Client: What is the target, and where does the binder sit on it?

Consultant: It is TsaE, a tRNA threonylcarbamoyladenosine biosynthesis protein from a marine sediment metagenome. The site comprises a strand, its flanking loops and a neighbouring helical patch.

Client: Here is the target sequence, possibly a single domain: MDIFKKNFIISTSEQETLNLAEKIAKLIKPGDVISINGELGTGKTCFVKGLAKGMGISQIITSPSFIILKIYHNKIPLYHFDVYRLDKLFQLEDIGFNQFQYGDGVTVIEWGDKIGELLSFDHLQVIFSYYENKKRKIKIVPHGESWVKKIKNIEFNN

And the starting 64-residue minibinder: MSNAERIRAAIAEAERQAIARGTSGAVRFELRGGSVWEATADYLNPDDPEHPVFNIRLRLVRPP

Modelled complex:
Amino acid sequence: MDIFKKNFIISTSEQETLNLAEKIAKLIKPGDVISINGELGTGKTCFVKGLAKGMGISQIITSPSFIILKIYHNKIPLYHFDVYRLDKLFQLEDIGFNQFQYGDGVTVIEWGDKIGELLSFDHLQVIFSYYENKKRKIKIVPHGESWVKKIKNIEFNN
Amino acid sequence: MSNAERIRAAIAEAERQAIARGTSGAVRFELRGGSVWEATADYLNPDDPEHPVFNIRLRLVRPP
Repeated sequence: MDIFKKNFIISTSEQETLNLAEKIAKLIKPGDVISINGELGTGKTCFVKGLAKGMGISQIITSPSFIILKIYHNKIPLYHFDVYRLDKLFQLEDIGFNQFQYGDGVTVIEWGDKIGELLSFDHLQVIFSYYENKKRKIKIVPHGESWVKKIKNIEFNN
Repeated sequence: MSNAERIRAAIAEAERQAIARGTSGAVRFELRGGSVWEATADYLNPDDPEHPVFNIRLRLVRPP
């Protein structure tokens, strides 16, 4: 039985990326971890905006960029990491990464492939790549039994 | 002082500053490994000071 008929989705616009993220947000529980990979400008922060919207967060979401961690207040807080500028993994440990990812909020890491060994065994991996001009390929890879079950019950549009 | 305690103290001080200013507060602090960070607290509800609500930012200023 396939978890997906395809292991990727083609997004033709920012709105389609937002919509996908909003669907995934309906599956989110406290303690969930989402890793987002992809080159600059592929839609990682757009995806975070859609997640935040689906969680009921009304604040403006921006890329942390020069900021390693933004914490958005919510009934389930959002811990938005961007690790692009980090040069050593122990710096994440020093700022308490495990206390966030094993805590009471939702942890979202842009450039999460840089920290793969620190990620919880249970996480969702979202991989952006360019696909033709103006389109994006979005690969959804669940890690751990909990996420495999969650994604199995969701329908994705191309 | 542990790094967790350093971070909590910096956030608390940034929050106190944000309340006093009605906008934002920011505190630089050093972790045990020598890196310098900045905690910023953005005050979301200055019209309801009985239950202050913040967004927090932690920025790496200087690696060790």

How do they meet?

Consultant: The binder's third strand pairs with the target strand running from I68 to Y72, while binder I7, L31 and W37 gather around target I95. All structures and effects here are computed, not measured in experiments. Each step mutates the parent, meaning the best binder so far.

Client: Would N3D, L31K and R59W together be considered an affinity-maturing change?

Consultant: No, they are predicted to erode affinity, so the parent stays. Binder N3, in the first helix, grazes target D94; L31, in the first strand, rests against target D94 and I95; and R59, in the third, lies along target F66 and I67. The variant has no reliable placement, and no single mutation can be blamed.

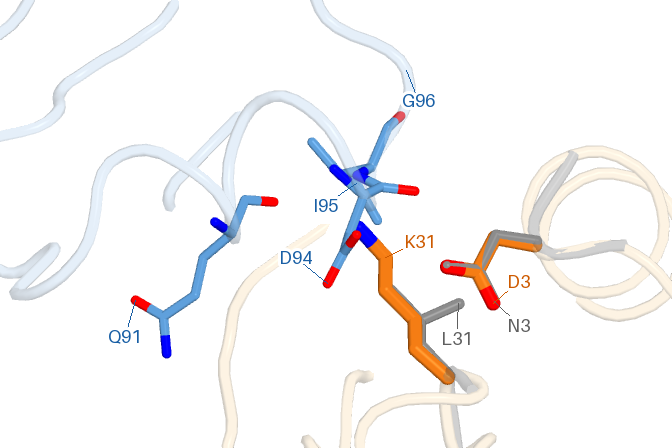
L31K and N3D, overlaid on the earlier design's pose near target Q91, D94, I95 and G96, with old side chains gray, new ones orange and target residues blue. These views use one predicted model apiece and draw its polar contacts as dashes; the description keeps to bonds found in a majority of the models.

Client: Could you advise me whether L60A weakens or strengthens the binder's grip?

Consultant: It weakens the predicted grip and is dropped. L60, in the third strand, only brushes target I68 and Q91, yet with alanine the pose becomes uncertain. Such light contacts hardly explain that; leucine may support the binder's own fold.

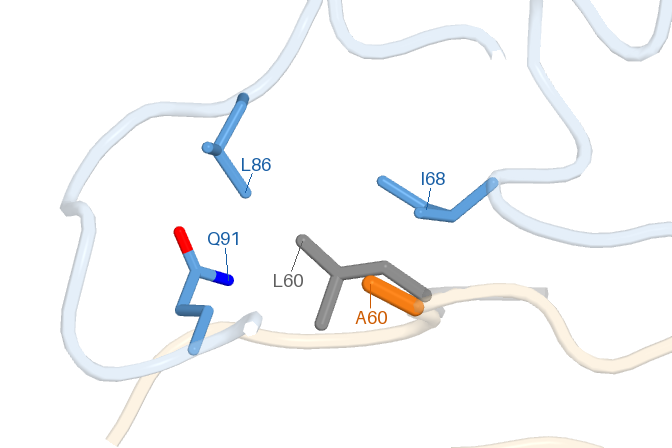
L60A beside target I68, L86 and Q91.

Client: Does I7M weaken or strengthen binding?

Consultant: It strengthens predicted binding and becomes the parent. From the first helix, isoleucine touches target I95, whereas methionine reaches both I95 and F100, although binder L31 loses touch with I95. The longer, flexible side chain probably fits this hydrophobic patch better.

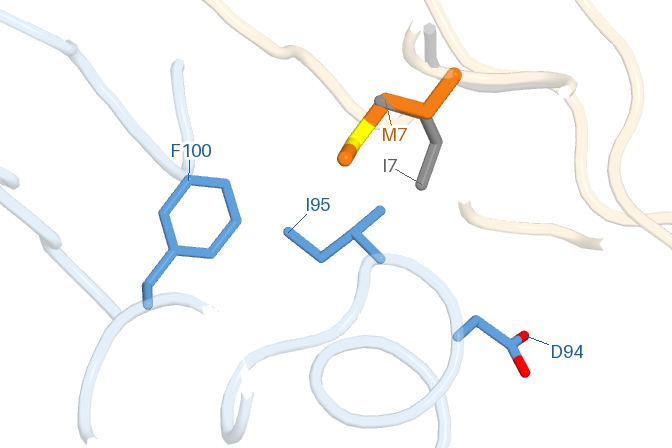
I7M with target D94, I95 and F100.

Client: Would M7A count as affinity maturation?

Consultant: No, predicted affinity falls sharply, and M7 stays. Methionine spans target I95 and F100, while the alanine variant cannot be placed with confidence. A methyl group is presumably too short to cover that patch.

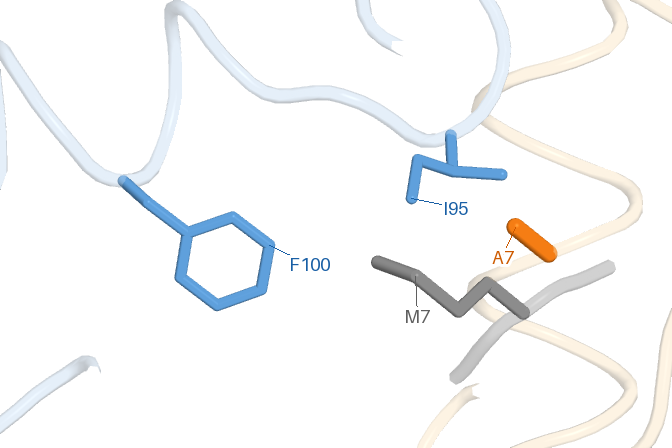
M7A facing target I95 and F100.

Client: Do V53S and R57E together loosen or tighten the grip?

Consultant: They tighten it in the model, and both are carried forward. Loop position 53 touches target H73 with either residue. In the third strand, E57 keeps arginine's contacts with target I67 and K70 and adds a salt bridge to K70. Binder L44 also gains contact with target H73. Replacing a like charge with an opposite one is the likely benefit, though neither mutation is tested alone.

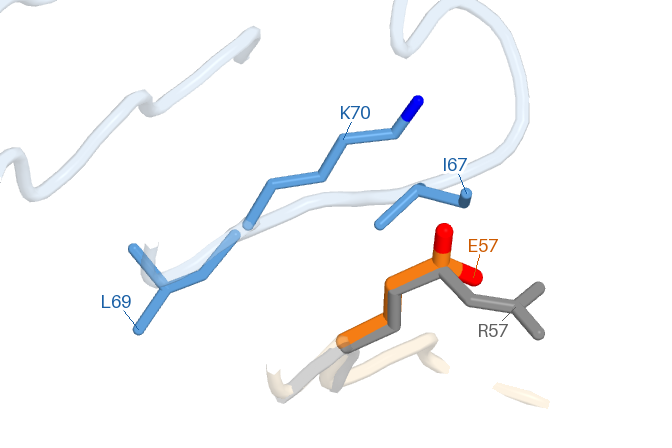
R57E alongside target I67, L69 and K70.

Client: Does L44A weaken or strengthen binding?

Consultant: It is predicted to weaken it, so leucine remains. This loop residue leans on target Q59 and H73, but alanine barely reaches H73, and binder N55 loses its contact with target Y72. Leucine's bulk seems to brace this end of the interface.

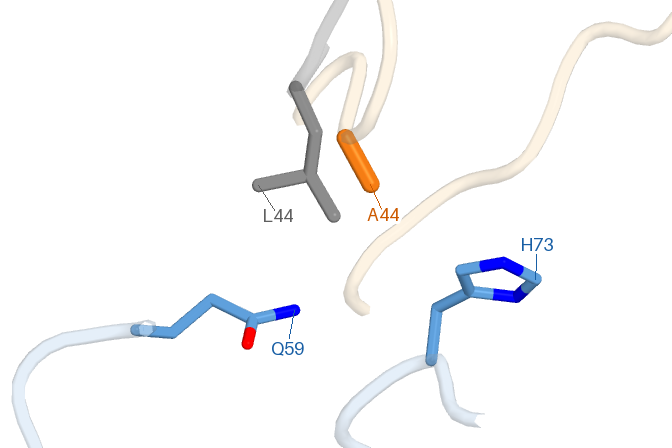
L44A near target Q59 and H73.

Client: Would L58K mature affinity?

Consultant: No, it erodes computed affinity severely and is discarded. L58, in the third strand, makes backbone hydrogen bonds with target I68 and L69 and nestles against L69. With lysine, no dependable pose emerges, probably because burying a charge among hydrophobic side chains is costly.

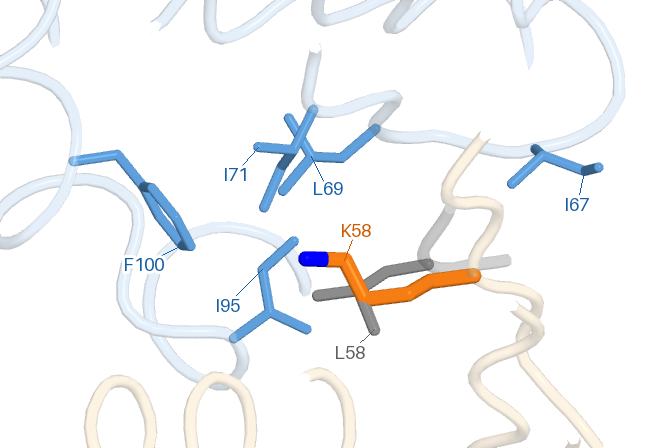
L58K amid target I67, L69, I71, I95 and F100.

Client: Is the grip weaker or stronger with L58F?

Consultant: Stronger, by prediction, making this the parent. Phenylalanine keeps leucine's backbone bonds and contact with target L69, and extends to target I95. Binder N3 also gains a hydrogen bond to the backbone of target D94. The ring plausibly fills space between the target's strand and helix.

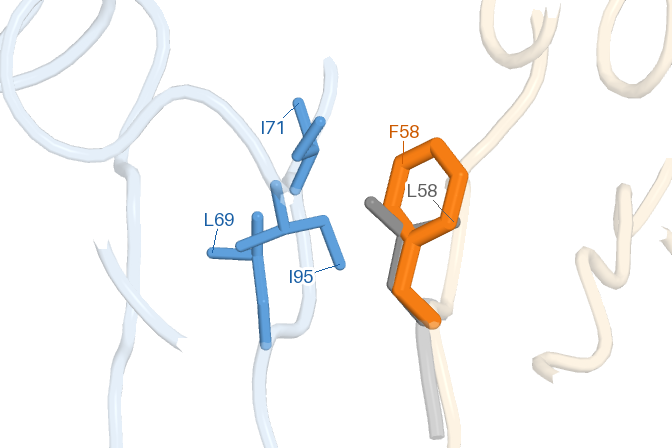
L58F with target L69, I71 and I95.

Client: Does A4F weaken or strengthen binding?

Consultant: It weakens modelled binding, and the parent stands. In the first helix, alanine skims target Q99. Phenylalanine makes fuller contact there, but binder N3 loses its bond to the target D94 backbone. In this parent, the ring may nudge the helix without finding a hydrophobic partner.

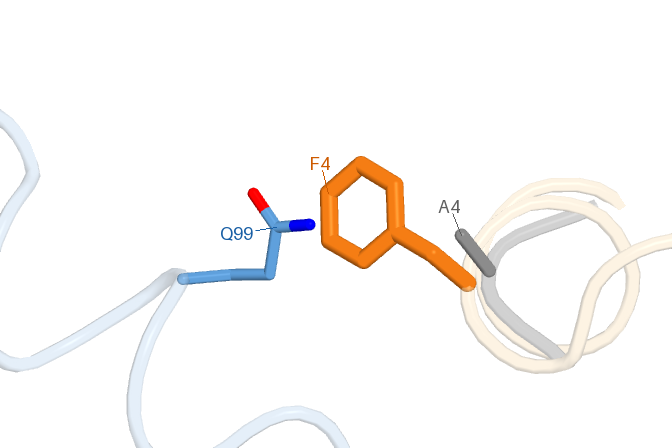
A4F next to target Q99.

Client: Would L60F be an affinity-maturing change?

Consultant: No, predicted affinity stays about flat, so L60 is retained. Leucine grazes target I68 and Q91; phenylalanine settles against Q91, while binder P64 loses contact with target F90. Gain and loss may simply cancel.

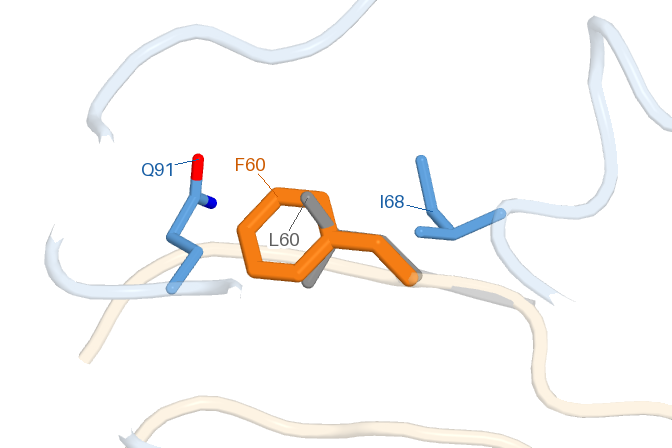
L60F beside target I68 and Q91.

Client: Could you tell me whether L31K, F54L and N55G together weaken or strengthen the grip?

Consultant: They greatly weaken the predicted grip, and none is kept. In this parent, L31 touches target D94 and I95. In the third strand, F54 brushes target I71 and H73, while N55 lies against target Y72 and hydrogen-bonds to Q59 and the H73 backbone. The variant's placement is uncertain. Glycine cannot make those side-chain bonds and tends to destabilize strands, but any of the three could contribute.

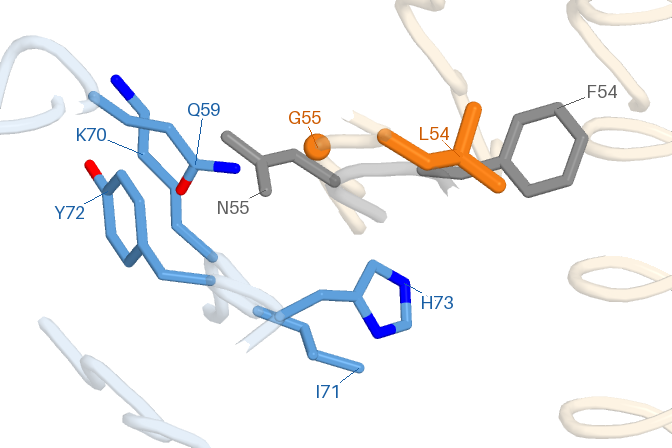
N55G and F54L with target Q59, K70, I71, Y72 and H73.

Client: Does I56D weaken or strengthen binding?

Consultant: It weakens predicted binding drastically, so I56 stays. This third-strand isoleucine meets target I71 through both backbone hydrogen bonding and side-chain contact. Aspartate leaves no credible pose, likely because it is a poor strand former and puts charge against a hydrophobic partner.

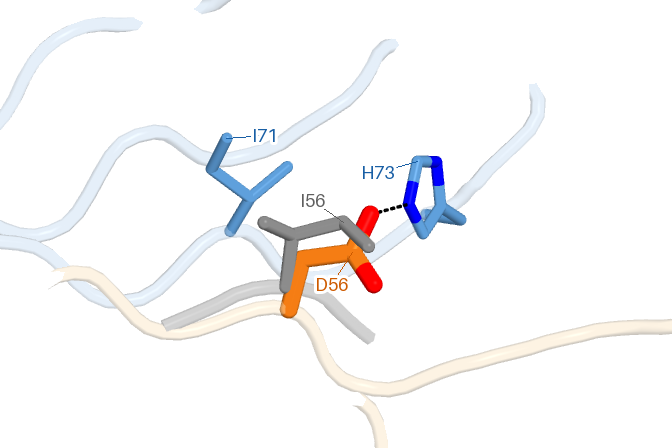
I56D opposite target I71 and H73.

Client: Would L31E, N55L and E57Y together mature affinity?

Consultant: No, computed affinity drops steeply, and the parent is unchanged. Glutamate replaces a leucine beside acidic target D94, leucine cannot reproduce N55's hydrogen bonds to target Q59 and H73, and tyrosine forfeits the salt bridge to target K70. No trustworthy pose results, and these possible causes cannot be separated.

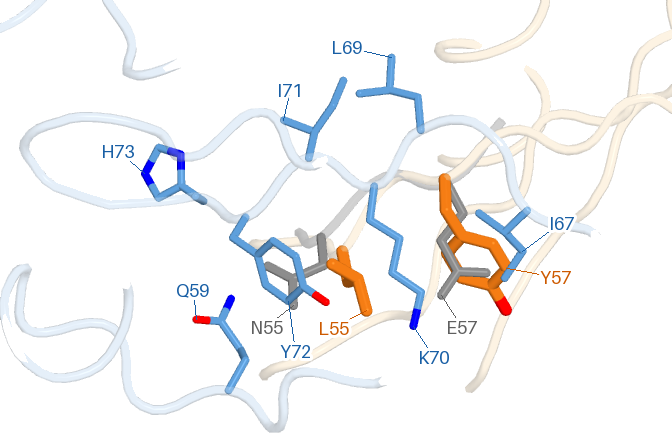
N55L and E57Y with target Q59, I67, L69, K70, I71, Y72 and H73.

Client: Does M7N loosen or tighten the grip?

Consultant: It loosens the modelled grip and is set aside. Asparagine still touches target I95 and adds a hydrogen bond to its backbone, but gives up methionine's contact with target F100. The polar bond apparently does not repay the lost hydrophobic coverage.

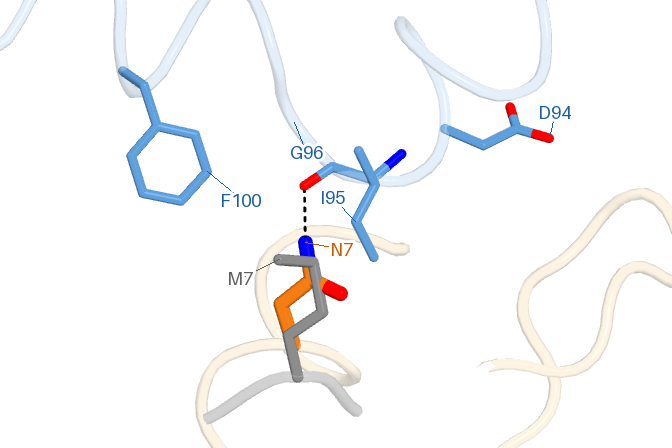
M7N near target D94, I95, G96 and F100.

Client: Do A4F, R8E and F58I together weaken or strengthen binding?

Consultant: They strengthen predicted binding, and all three enter the parent. Where alanine skims target Q99, F4 now contacts G96, Q99 and F100. Position 8, also in the first helix, has no steady target contact before or after. I58 keeps the backbone bonds and contact with target L69 but no longer reaches I95. Binder N3 trades its bond to the target D94 backbone for side-chain hydrogen bonding and closer contact, while binder P64 leaves target F90.

Since A4F alone is unfavorable, context evidently matters. The smaller I58 may let the helix settle with F4 against target F100, but no mutation can take the credit individually.

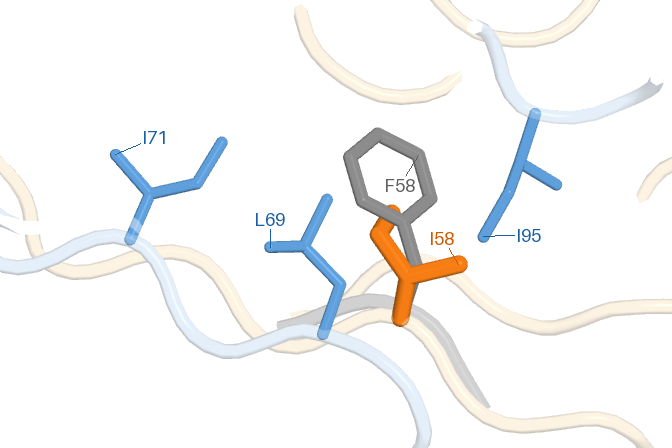
F58I with target L69, I71 and I95.

Client: Would G33D be considered affinity-maturing?

Consultant: No, expected affinity is essentially level, and glycine stays. This loop position has no steady target contact as glycine; aspartate brings a like charge near target D94. Any repulsion seems minor, perhaps because water screens it.

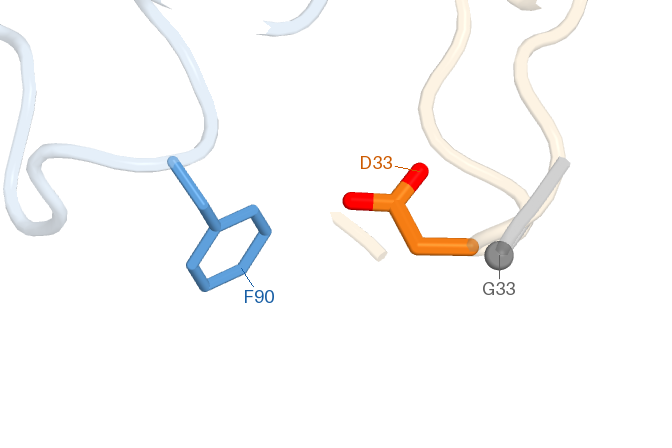
G33D shown with target F90.

Client: Is the grip weaker or stronger with L31N and I56A?

Consultant: Far weaker in the prediction, so neither is adopted. N31 replaces leucine's contact with target D94 by a hydrogen bond to its backbone, and binder S35 also bonds to D94. A56 retains both backbone pairing and contact with target I71. These contacts do not explain so large a fall; losing hydrophobic bulk at either position might.

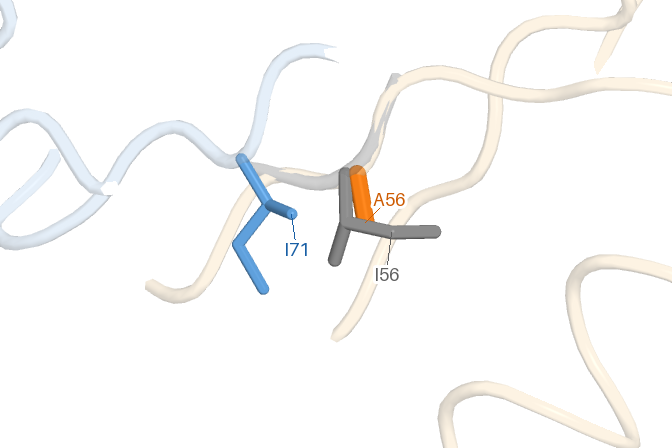
I56A opposite target I71.

Client: Do F54S and N55K together weaken or strengthen binding?

Consultant: They weaken computed binding, and the parent holds. Where F54 only grazes target I71 and H73, S54 touches target Q59 and uses its backbone to hydrogen-bond with Q59 and H73. K55 keeps the contact with target Y72 but loses asparagine's bonds to Q59 and H73, and binder L44 and S53 both lose touch with H73. The new bonds seem not to compensate, though the blame cannot be divided.

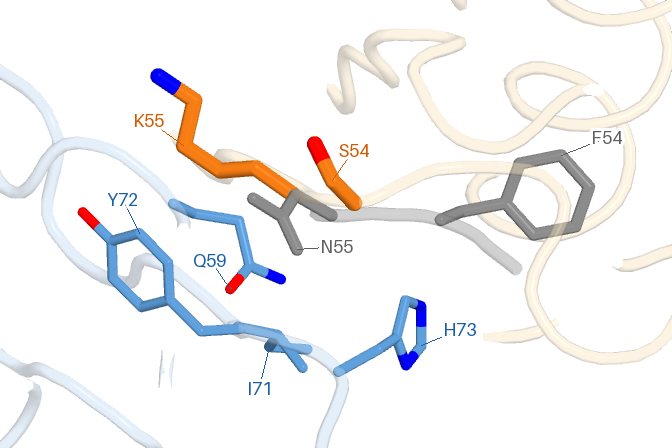
N55K and F54S with target Q59, I71, Y72 and H73.

Client: Which design comes out best overall?

Consultant: The one carrying A4F, I7M, R8E, V53S, R57E and L58I relative to the start. It is predicted to bind far better, with a confidently modelled interface.

Its sequence is: MSNFERMEAAIAEAERQAIARGTSGAVRFELRGGSVWEATADYLNPDDPEHPSFNIEIRLVRPP

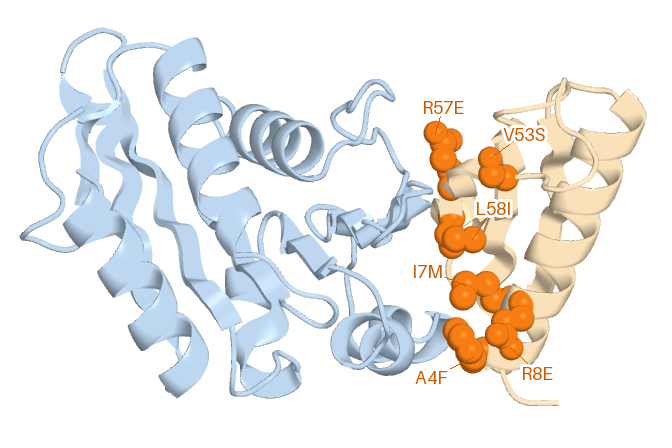
The whole final complex, with the target pale blue, the binder pale orange and side chains that differ from the start as orange spheres.

Client: What does this target want from a binder?

Consultant: The predictions favor a strand paired with target I68, L69 and I71, with sizeable hydrophobic side chains at binder positions 56 and 58. Target I95 and F100 suit a long nonpolar residue such as M7, joined by F4 when I58 and E8 accompany it. Binder E57 complements target K70, N55 supplies hydrogen bonds to target Q59 and H73, and L44 supports that end. Binder W37 and R59 also keep their places against the target strand and the loop before it.

The predictions disfavor lysine at binder position 58, aspartate at 56, asparagine at 7, and alanine at 7, 44 or 60. Every variant replacing L31 or N55 also fares worse, though always with other mutations present. Extra hydrogen bonds do not appear to make up for lost hydrophobic contact.